Designing a minibinder against Coxiella burnetii RimM

Target, the ribosome maturation factor RimM: MKSNDKVIIGRLARPYGLRGWIKVVSFTHPIDNLLNHPTWQIQHNNEWQPLKLQAGKLHEPFLVVKLENIDDPETAKHYTNDLIAIERGALGALKEGDYYWTDLIGLAVVNTHGIELGTVDSLIETGSNDVLVVRSKERERLIPYTSYTIQSIDLEKKIIVVEWDADF

Starting binder, 75 residues: QERLRRRLRRLERILKILEEQMKQFEEKARKYAEEGDEDKFFYYVVLYFFYFEIRANILPQMRRLFEEIIREERQ

Backbone model:
């Protein structure tokens, strides 16, 4: 099993209801992005095992999912705290604005005038839009992660282009 | 406990940046309202309230960190 080829996207939590549904803590942005993957790799008993996603829904502030062959709460309980991953090749193309947080850390940030603003140090989650914390030698900047501000993200070149005034 | 203080100091820096930037956005919004530039006025008003929301998110976190630091100092 190639654990280095896995991308962790969430964690199974406790059972939800009586029919085998399970709460999920999502590590994706948006939080329901992991529902777009029809087969999950579950780290169960220190081994990665594929399980098919049969259904899932957002039940704020968490997700609930139904996985293949888990049909009652006692069976579901055995999966509590198991990590959820997908194969790195299964990440696929994401919509603009739909990136995994770990992919954004470390990217260079340049504005539309070619001015380097720094490197993504971290993200701040809010109730609506996230914020990039962009660090340079001189300062930290807070840049809104919105469709208006983010012009492009190139994960291969490790560059984010933003519409942002360098003075801010 | 030193870890907790470092996290609190980081949030304090972020809060300071937020408050300074909100003042600048308010000043810009006021300027463009006077000039009649509706597009730029709305742009800076939206940024102001966006940062207001960020502030509302981090203040409770800072409070909890401060309370945790105090609790650990008593042990």
């Amino acid at each position: 099993m190639k654990s280095n080829d896995k991308v962790i996207i969430g964690r199974l939590a406790r059972p939800y209801g009586l029919r085998g549904w399970i709460k999920v803590v999502s590590f994706t942005h948006p939080i329901d992005n992991l529902l777009n993957h029809p087969t999950w790799q579950i780290q169960h008993n220190n081994e990665w095992q594929p399980l098919k996603l049969q259904a899932g829904k957002l039940h704020e502030p968490f997700l609930v999912v139904k996985l293949e062959n888990i049909d009652d709460p006692e069976t579901a309980k055995h999966y509590t705290n198991d990590l959820i991953a997908i194969e790195r090749g299964a990440l696929g193309a994401l919509k603009e604005g739909d990136y995994y947080w770990t992919d954004l850390i470390g990217l260079a940030v340049v504005n539309t005038h070619g001015i380097e603003l720094g490197t993504v140090d971290s993200l701040i989650e809010t109730g609506s839009n996230d914020v990039l914390v962009v660090r340079s030698k001189e300062r930290e900047r807070l840049i809104p992660y919105t469709s208006y501000t983010i012009q492009s993200i190139d994960l291969e070149k490790k560059i984010i282009v933003v519409e942002w005034d360098a003075d801010f | 406990q030193e870890r907790l203080r470092r996290r609190l100091r980081r949030l304090e820096r972020i809060l300071k940046i937020l408050e300074e930037q909100m003042k600048q956005f308010e000043e810009k919004a006021r300027k463009y309202a006077e000039e009649g530039d509706e597009d730029k006025f709305f742009y800076y008003v939206v940024l102001y309230f966006f940062y207001f929301e960020i502030r509302a998110n981090i203040l409770p976190q800072m409070r909890r960190l401060f309370e945790e630091i105090i609790r650990e100092e008593r042990q």

The target's site combines strand residues, including Ile124, Val131, Glu140, Leu142 and Pro144, with loop residues, including Thr126, Asn129, Trp164 and Phe168. The binder meets it with helices 1 and 2. All structures and binding effects here, however plausible, are computed rather than measured. Mutations are always in the binder, and each design is compared with the working design, the best so far, initially the starting binder.

1. How is binding affected by Ile17→Tyr, Tyr51→Met, Ile54→Val and Asn57→Met? Prediction: Very negatively. In the working design, Ile17 of helix 1 rests against the target's Glu140 and Leu142. On helix 2, Tyr51 covers Leu142 and Pro144, Ile54 meets Val131, and Asn57 meets Thr126. The variant cannot be placed reliably, and no single mutation can be blamed. None is kept.

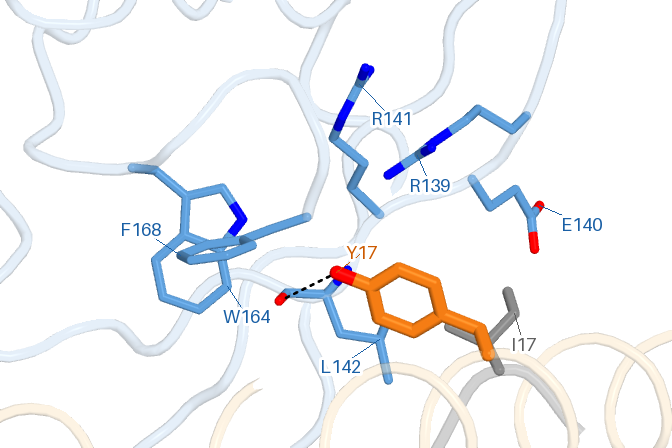
Ile17→Tyr near the target's Glu140 and Leu142, with the old side chain gray, the new one orange and target residues blue. Only one of the repeated predictions is pictured each time, with dashes for its possible hydrogen bonds; the text counts only contacts that most of the models share.

2. What happens to binding in the Phe50→Thr variant? Prediction: It likely goes down. Phe50, on helix 2, lies across the target's Asn129, Val131 and Pro144. Threonine is short and partly polar, so it probably cannot cover this largely nonpolar patch, though the variant's position is too uncertain to confirm that. Phe50 stays.

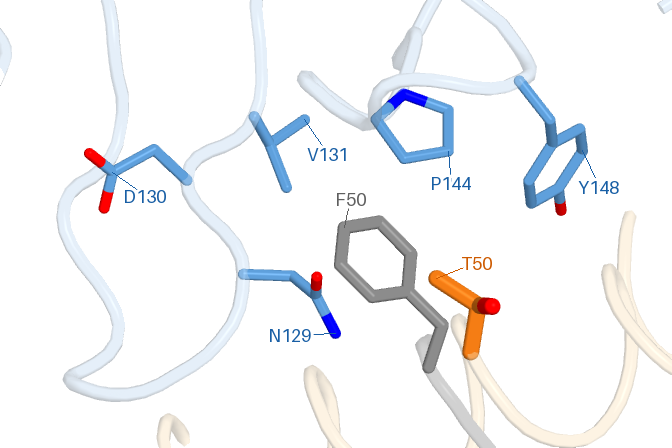
Phe50→Thr near the target's Asn129, Val131 and Pro144.

3. True or false: Tyr44→Trp with Tyr51→Arg changes binding very little. Prediction: False; binding deteriorates sharply. On helix 2, Tyr44 leans against the target's Phe168, while Tyr51 covers Leu142 and Pro144 and hydrogen-bonds to the Leu142 backbone. No dependable complex emerges for the variant. Arginine may put a charge against nonpolar residues, or tryptophan may be too bulky. Both are dropped.

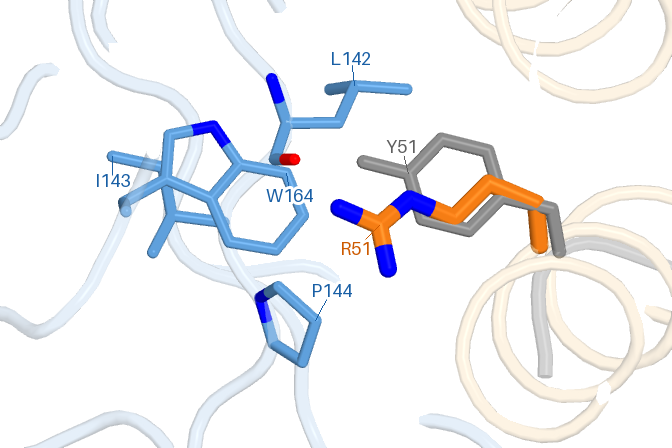
Tyr51→Arg, laid onto the working design's pose, near the target's Leu142, Pro144 and Trp164.

4. Is the variant with Arg13→Asn, Lys28→Ile and Tyr51→Arg predicted to be the better binder? Prediction: No, far worse. On helix 1, Arg13 forms a salt bridge with the target's Glu140, which neutral asparagine cannot do, and Lys28 lies along Phe168. The new binding arrangement is unresolved. Arg51 is a suspect, being shared with design 3, but it is not isolated in either. The working design stands.

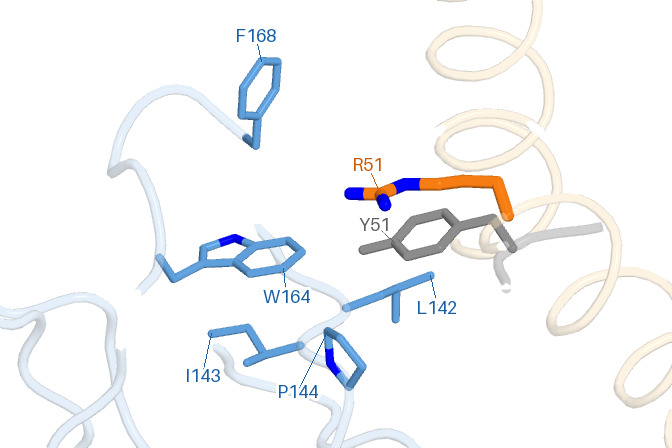
Tyr51→Arg near the target's Leu142, Pro144, Trp164 and Phe168.

5. Classify the Tyr51→Phe variant as affinity-enhancing, affinity-reducing or neutral. Prediction: Affinity-enhancing. Removing the hydroxyl ends this residue's hydrogen bond to the target's Leu142 backbone, but the ring still covers Leu142 and Pro144. The binder's Gln21, on helix 1, now bonds to that backbone instead. A wholly nonpolar ring probably suits this surface better, especially with another polar partner available. Phe51 joins the working design.

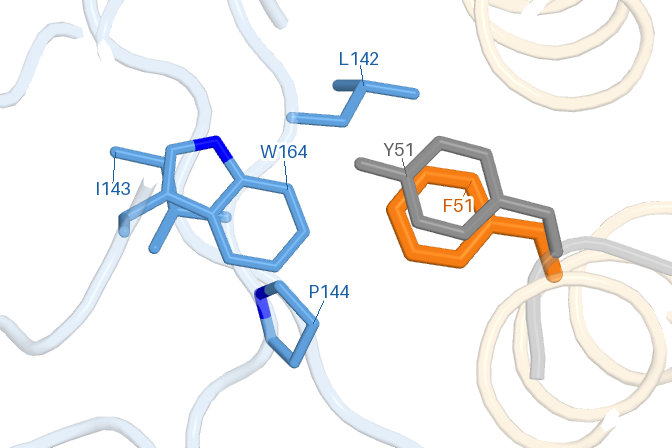
Tyr51→Phe near the target's Leu142, Pro144 and Trp164.

6. How is binding affected by Arg3→Glu and Ile54→Phe? Prediction: Positively. Ile54 contacts the target's Asn129 and Val131, and the larger phenylalanine extends that coverage to Ile124 and Thr126. The binder's Leu18 meanwhile loses its packing against Leu142. Position 3, on helix 1, has no lasting target contact in either form, so the ring is the likelier cause, although it is not tested alone. Both mutations carry forward.

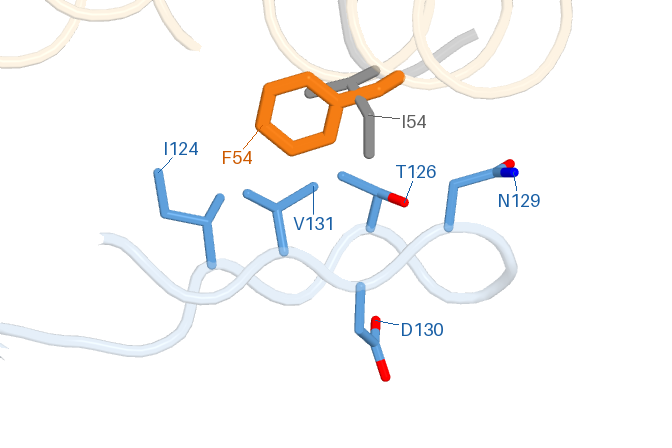
Ile54→Phe near the target's Ile124, Thr126, Asn129 and Val131.

7. What happens to binding with Gln24→Leu and Phe50→Leu? Prediction: It likely drops steeply. Gln24, on helix 1, rests against the target's Phe168, whereas leucine only grazes Asp167 and Phe168. Phe50 spans Asn129, Val131, Pro144 and Thr146, but its replacement retains only Pro144. The binder's Leu18 regains Leu142. Together with design 2, this suggests that position 50 needs a broad ring, though Leu24 may share the blame. Neither mutation is kept.

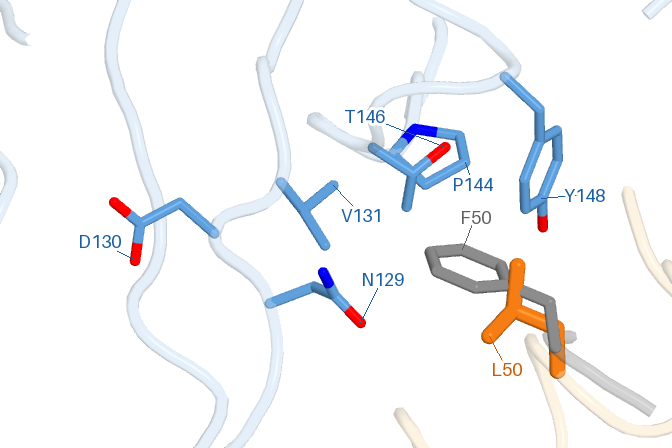
Phe50→Leu near the target's Asn129, Val131, Pro144 and Thr146.

8. True or false: compared with the working design, Phe51→Glu changes binding very little. Prediction: False; binding deteriorates greatly. The ring that covers the target's Leu142 and Pro144 is gone, and the modelled complex becomes unreliable. A carboxylate would probably have to shed water here with no countercharge to compensate. This single mutation supports the case against charge at position 51, and Phe51 remains.

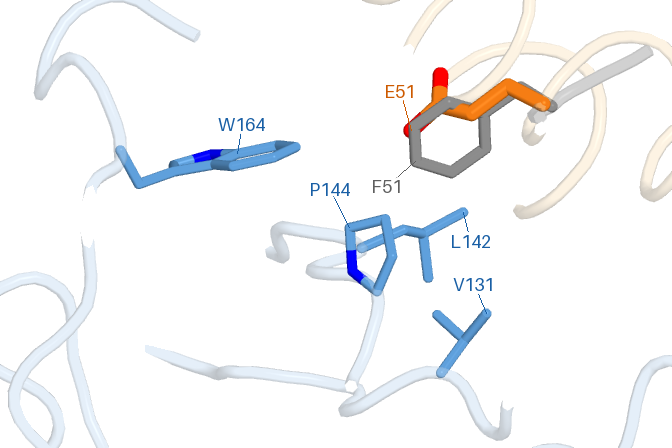
Phe51→Glu near the target's Val131, Leu142, Pro144 and Trp164.

9. Is the variant with Arg13→Lys, Gln21→Ile, Phe51→Ile and Asn57→Thr predicted to be the better binder? Prediction: No, much worse. These mutations alter the salt bridge to the target's Glu140, the hydrogen bond to Leu142, the ring over Leu142 and Pro144, and the contact with Thr126, respectively. Lysine keeps the charge, but isoleucine supplies neither a side-chain hydrogen bond nor a flat face. Without a trustworthy structure, the causes remain entangled. All are discarded.

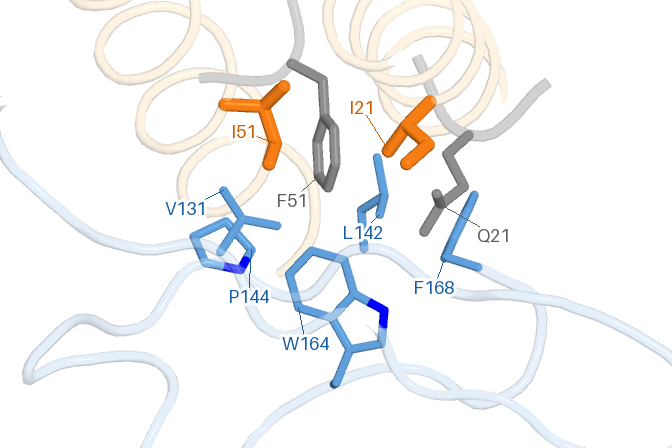
Phe51→Ile and Gln21→Ile near the target's Leu142, Pro144 and Trp164.

10. Classify the Ile17→Leu variant as affinity-enhancing, affinity-reducing or neutral. Prediction: Affinity-reducing. Ile17 currently sits against the target's Leu142. Leucine keeps that contact and also reaches Glu140, while the binder's Phe54 loses touch with Asn129. The two side chains are the same size, so their different branching may shift the fit, but the contacts do not clearly explain the decline. Ile17 is retained.

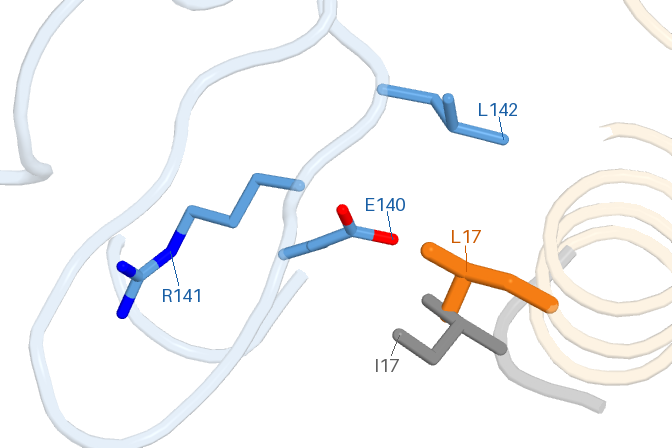
Ile17→Leu near the target's Glu140, Arg141 and Leu142.

11. How is binding affected by Gln1→Ser, Leu18→Ala and Gln61→Met? Prediction: Positively. Position 1, in a loop, stays clear of the target. Position 18, on helix 1, only brushes Leu142 before and after. On helix 2, Gln61 skims the target's Glu125, and methionine also lightly meets the target's Pro61. The binder's Asn57 gains a hydrogen bond to Asn129, while Arg10 loses its salt bridge with Asp121. These mixed shifts single out no cause. All three mutations are adopted.

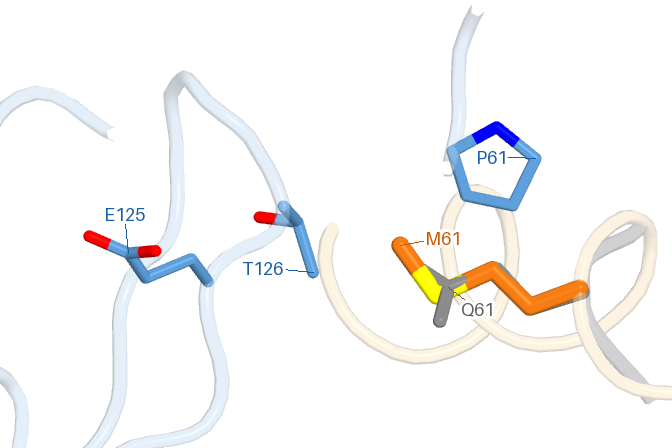
Gln61→Met, with the old binder laid onto the new pose, near the target's Pro61, Glu125 and Thr126.

12. What happens to binding in the Glu67→Ala variant? Prediction: It likely stays put. Neither side chain at this helix 2 position holds a contact with the target. Elsewhere, the binder's Arg10 gains salt bridges with Asp121 and Glu140 but also approaches the like-charged Arg135, effects that may offset each other. The working design keeps Glu67.

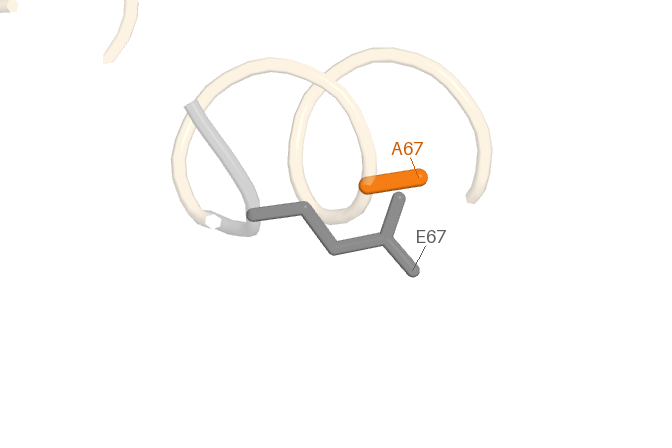
Glu67→Ala, with no target residue close enough to be drawn.

13. True or false: Gln24→Met, Tyr44→Phe, Arg55→Tyr and Arg64→Lys together change binding very little. Prediction: False; binding improves. Positions 24 and 44 still lie against the target's Phe168, now with less polar side chains that plausibly suit its ring. On helix 2, position 55 stays off the target, and Lys64 loses arginine's hydrogen bond to the target's Glu60 backbone. The binder's Phe51 gains Trp164, while Gln21 gives up its bond to Leu142. Credit belongs to the set, which enters the working design.

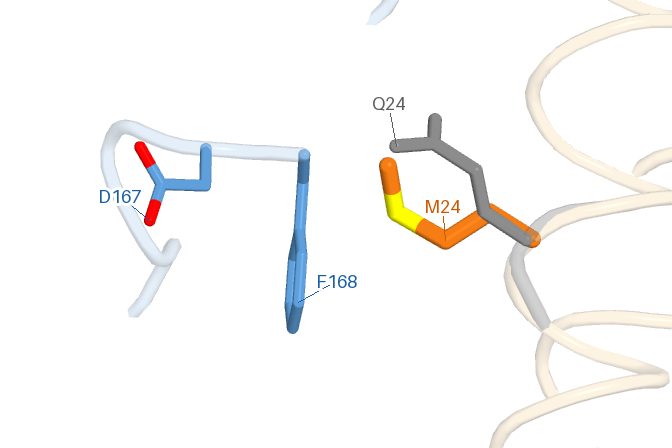
Gln24→Met, with the old binder laid onto the new pose, near the target's Asp167 and Phe168.

14. Is the variant with Arg13→Tyr and Phe50→Gln predicted to be the better binder? Prediction: No, far worse. Tyrosine cannot reproduce Arg13's salt bridge with the target's Glu140. Phe50 covers Asn129, Val131, Pro144 and Thr146, with its backbone hydrogen-bonded to Asn129, and polar glutamine seems a poor substitute for that ring. The variant's placement is uncertain, and either mutation could be responsible. Neither is adopted.

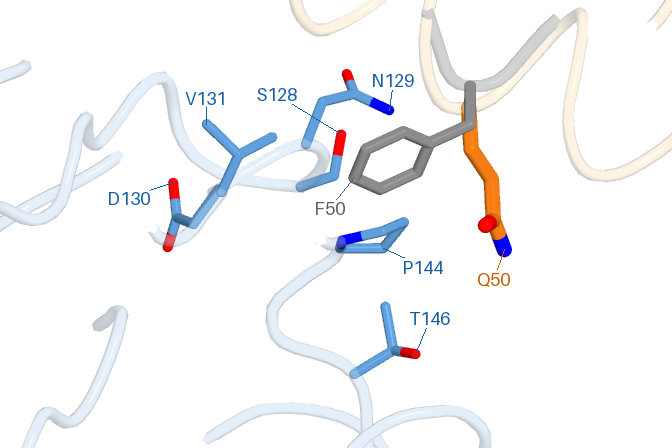
Phe50→Gln, laid onto the working design's pose, near the target's Asn129, Val131, Pro144 and Thr146.

15. Classify the Ile58→Val variant as affinity-enhancing, affinity-reducing or neutral. Prediction: Neutral. Ile58, on helix 2, only grazes the target's Ile124 and Thr126, and valine does the same. Trimming a carbon from so marginal a contact apparently costs little. Ile58 stays.

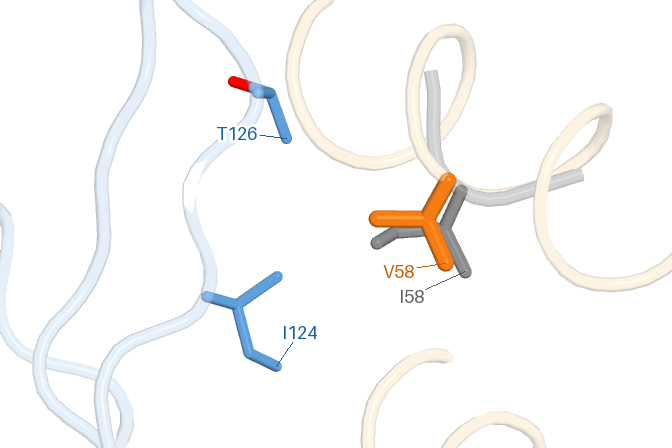
Ile58→Val near the target's Ile124 and Thr126.

The best overall is design 13, which combines the mutations of designs 5, 6, 11 and 13. It is predicted to bind far better than the starting binder, through a confidently modelled interface.

Final sequence: SEELRRRLRRLERILKIAEEQMKMFEEKARKYAEEGDEDKFFYFVVLYFFFFEFYANILPMMRKLFEEIIREERQ

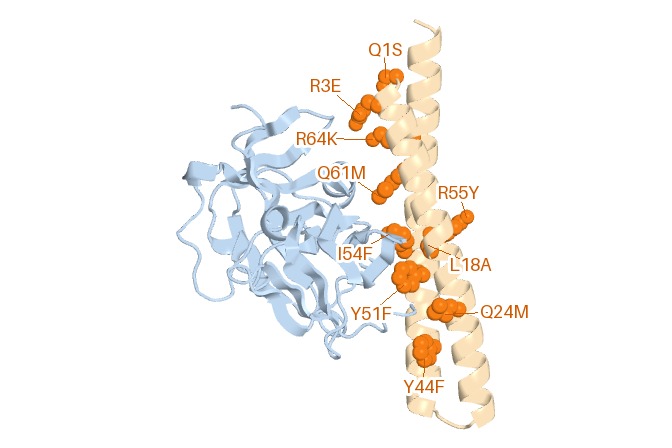
The final complex, with the target pale blue, the binder pale orange and side chains that differ from the start as orange spheres.

The predictions favor a row of aromatic rings on helix 2: Phe50 over the target's Asn129, Val131, Pro144 and Thr146, Phe51 over Leu142, Pro144 and Trp164, and Phe54 over Ile124, Thr126, Asn129 and Val131. The evidence is firmest at positions 50 and 51, where single mutations are tested. On helix 1, isoleucine is preferred to leucine at position 17, beside Leu142.

Around this core, the best model uses the binder's nonpolar Ile14 against Ile124, Val133 and Leu142, and Met24, Phe25, Phe44 and Leu47 around Trp164 and Phe168. Positive charges at Arg10 and Arg13 meet the target's acidic Asp121 and Glu140. These features are not tested individually. Binder positions 58 and 67 tolerate the smaller residues tried. The predictions argue against smaller or polar replacements for Phe50, against charge at position 51, and against keeping a hydroxyl on that ring merely for its hydrogen bond.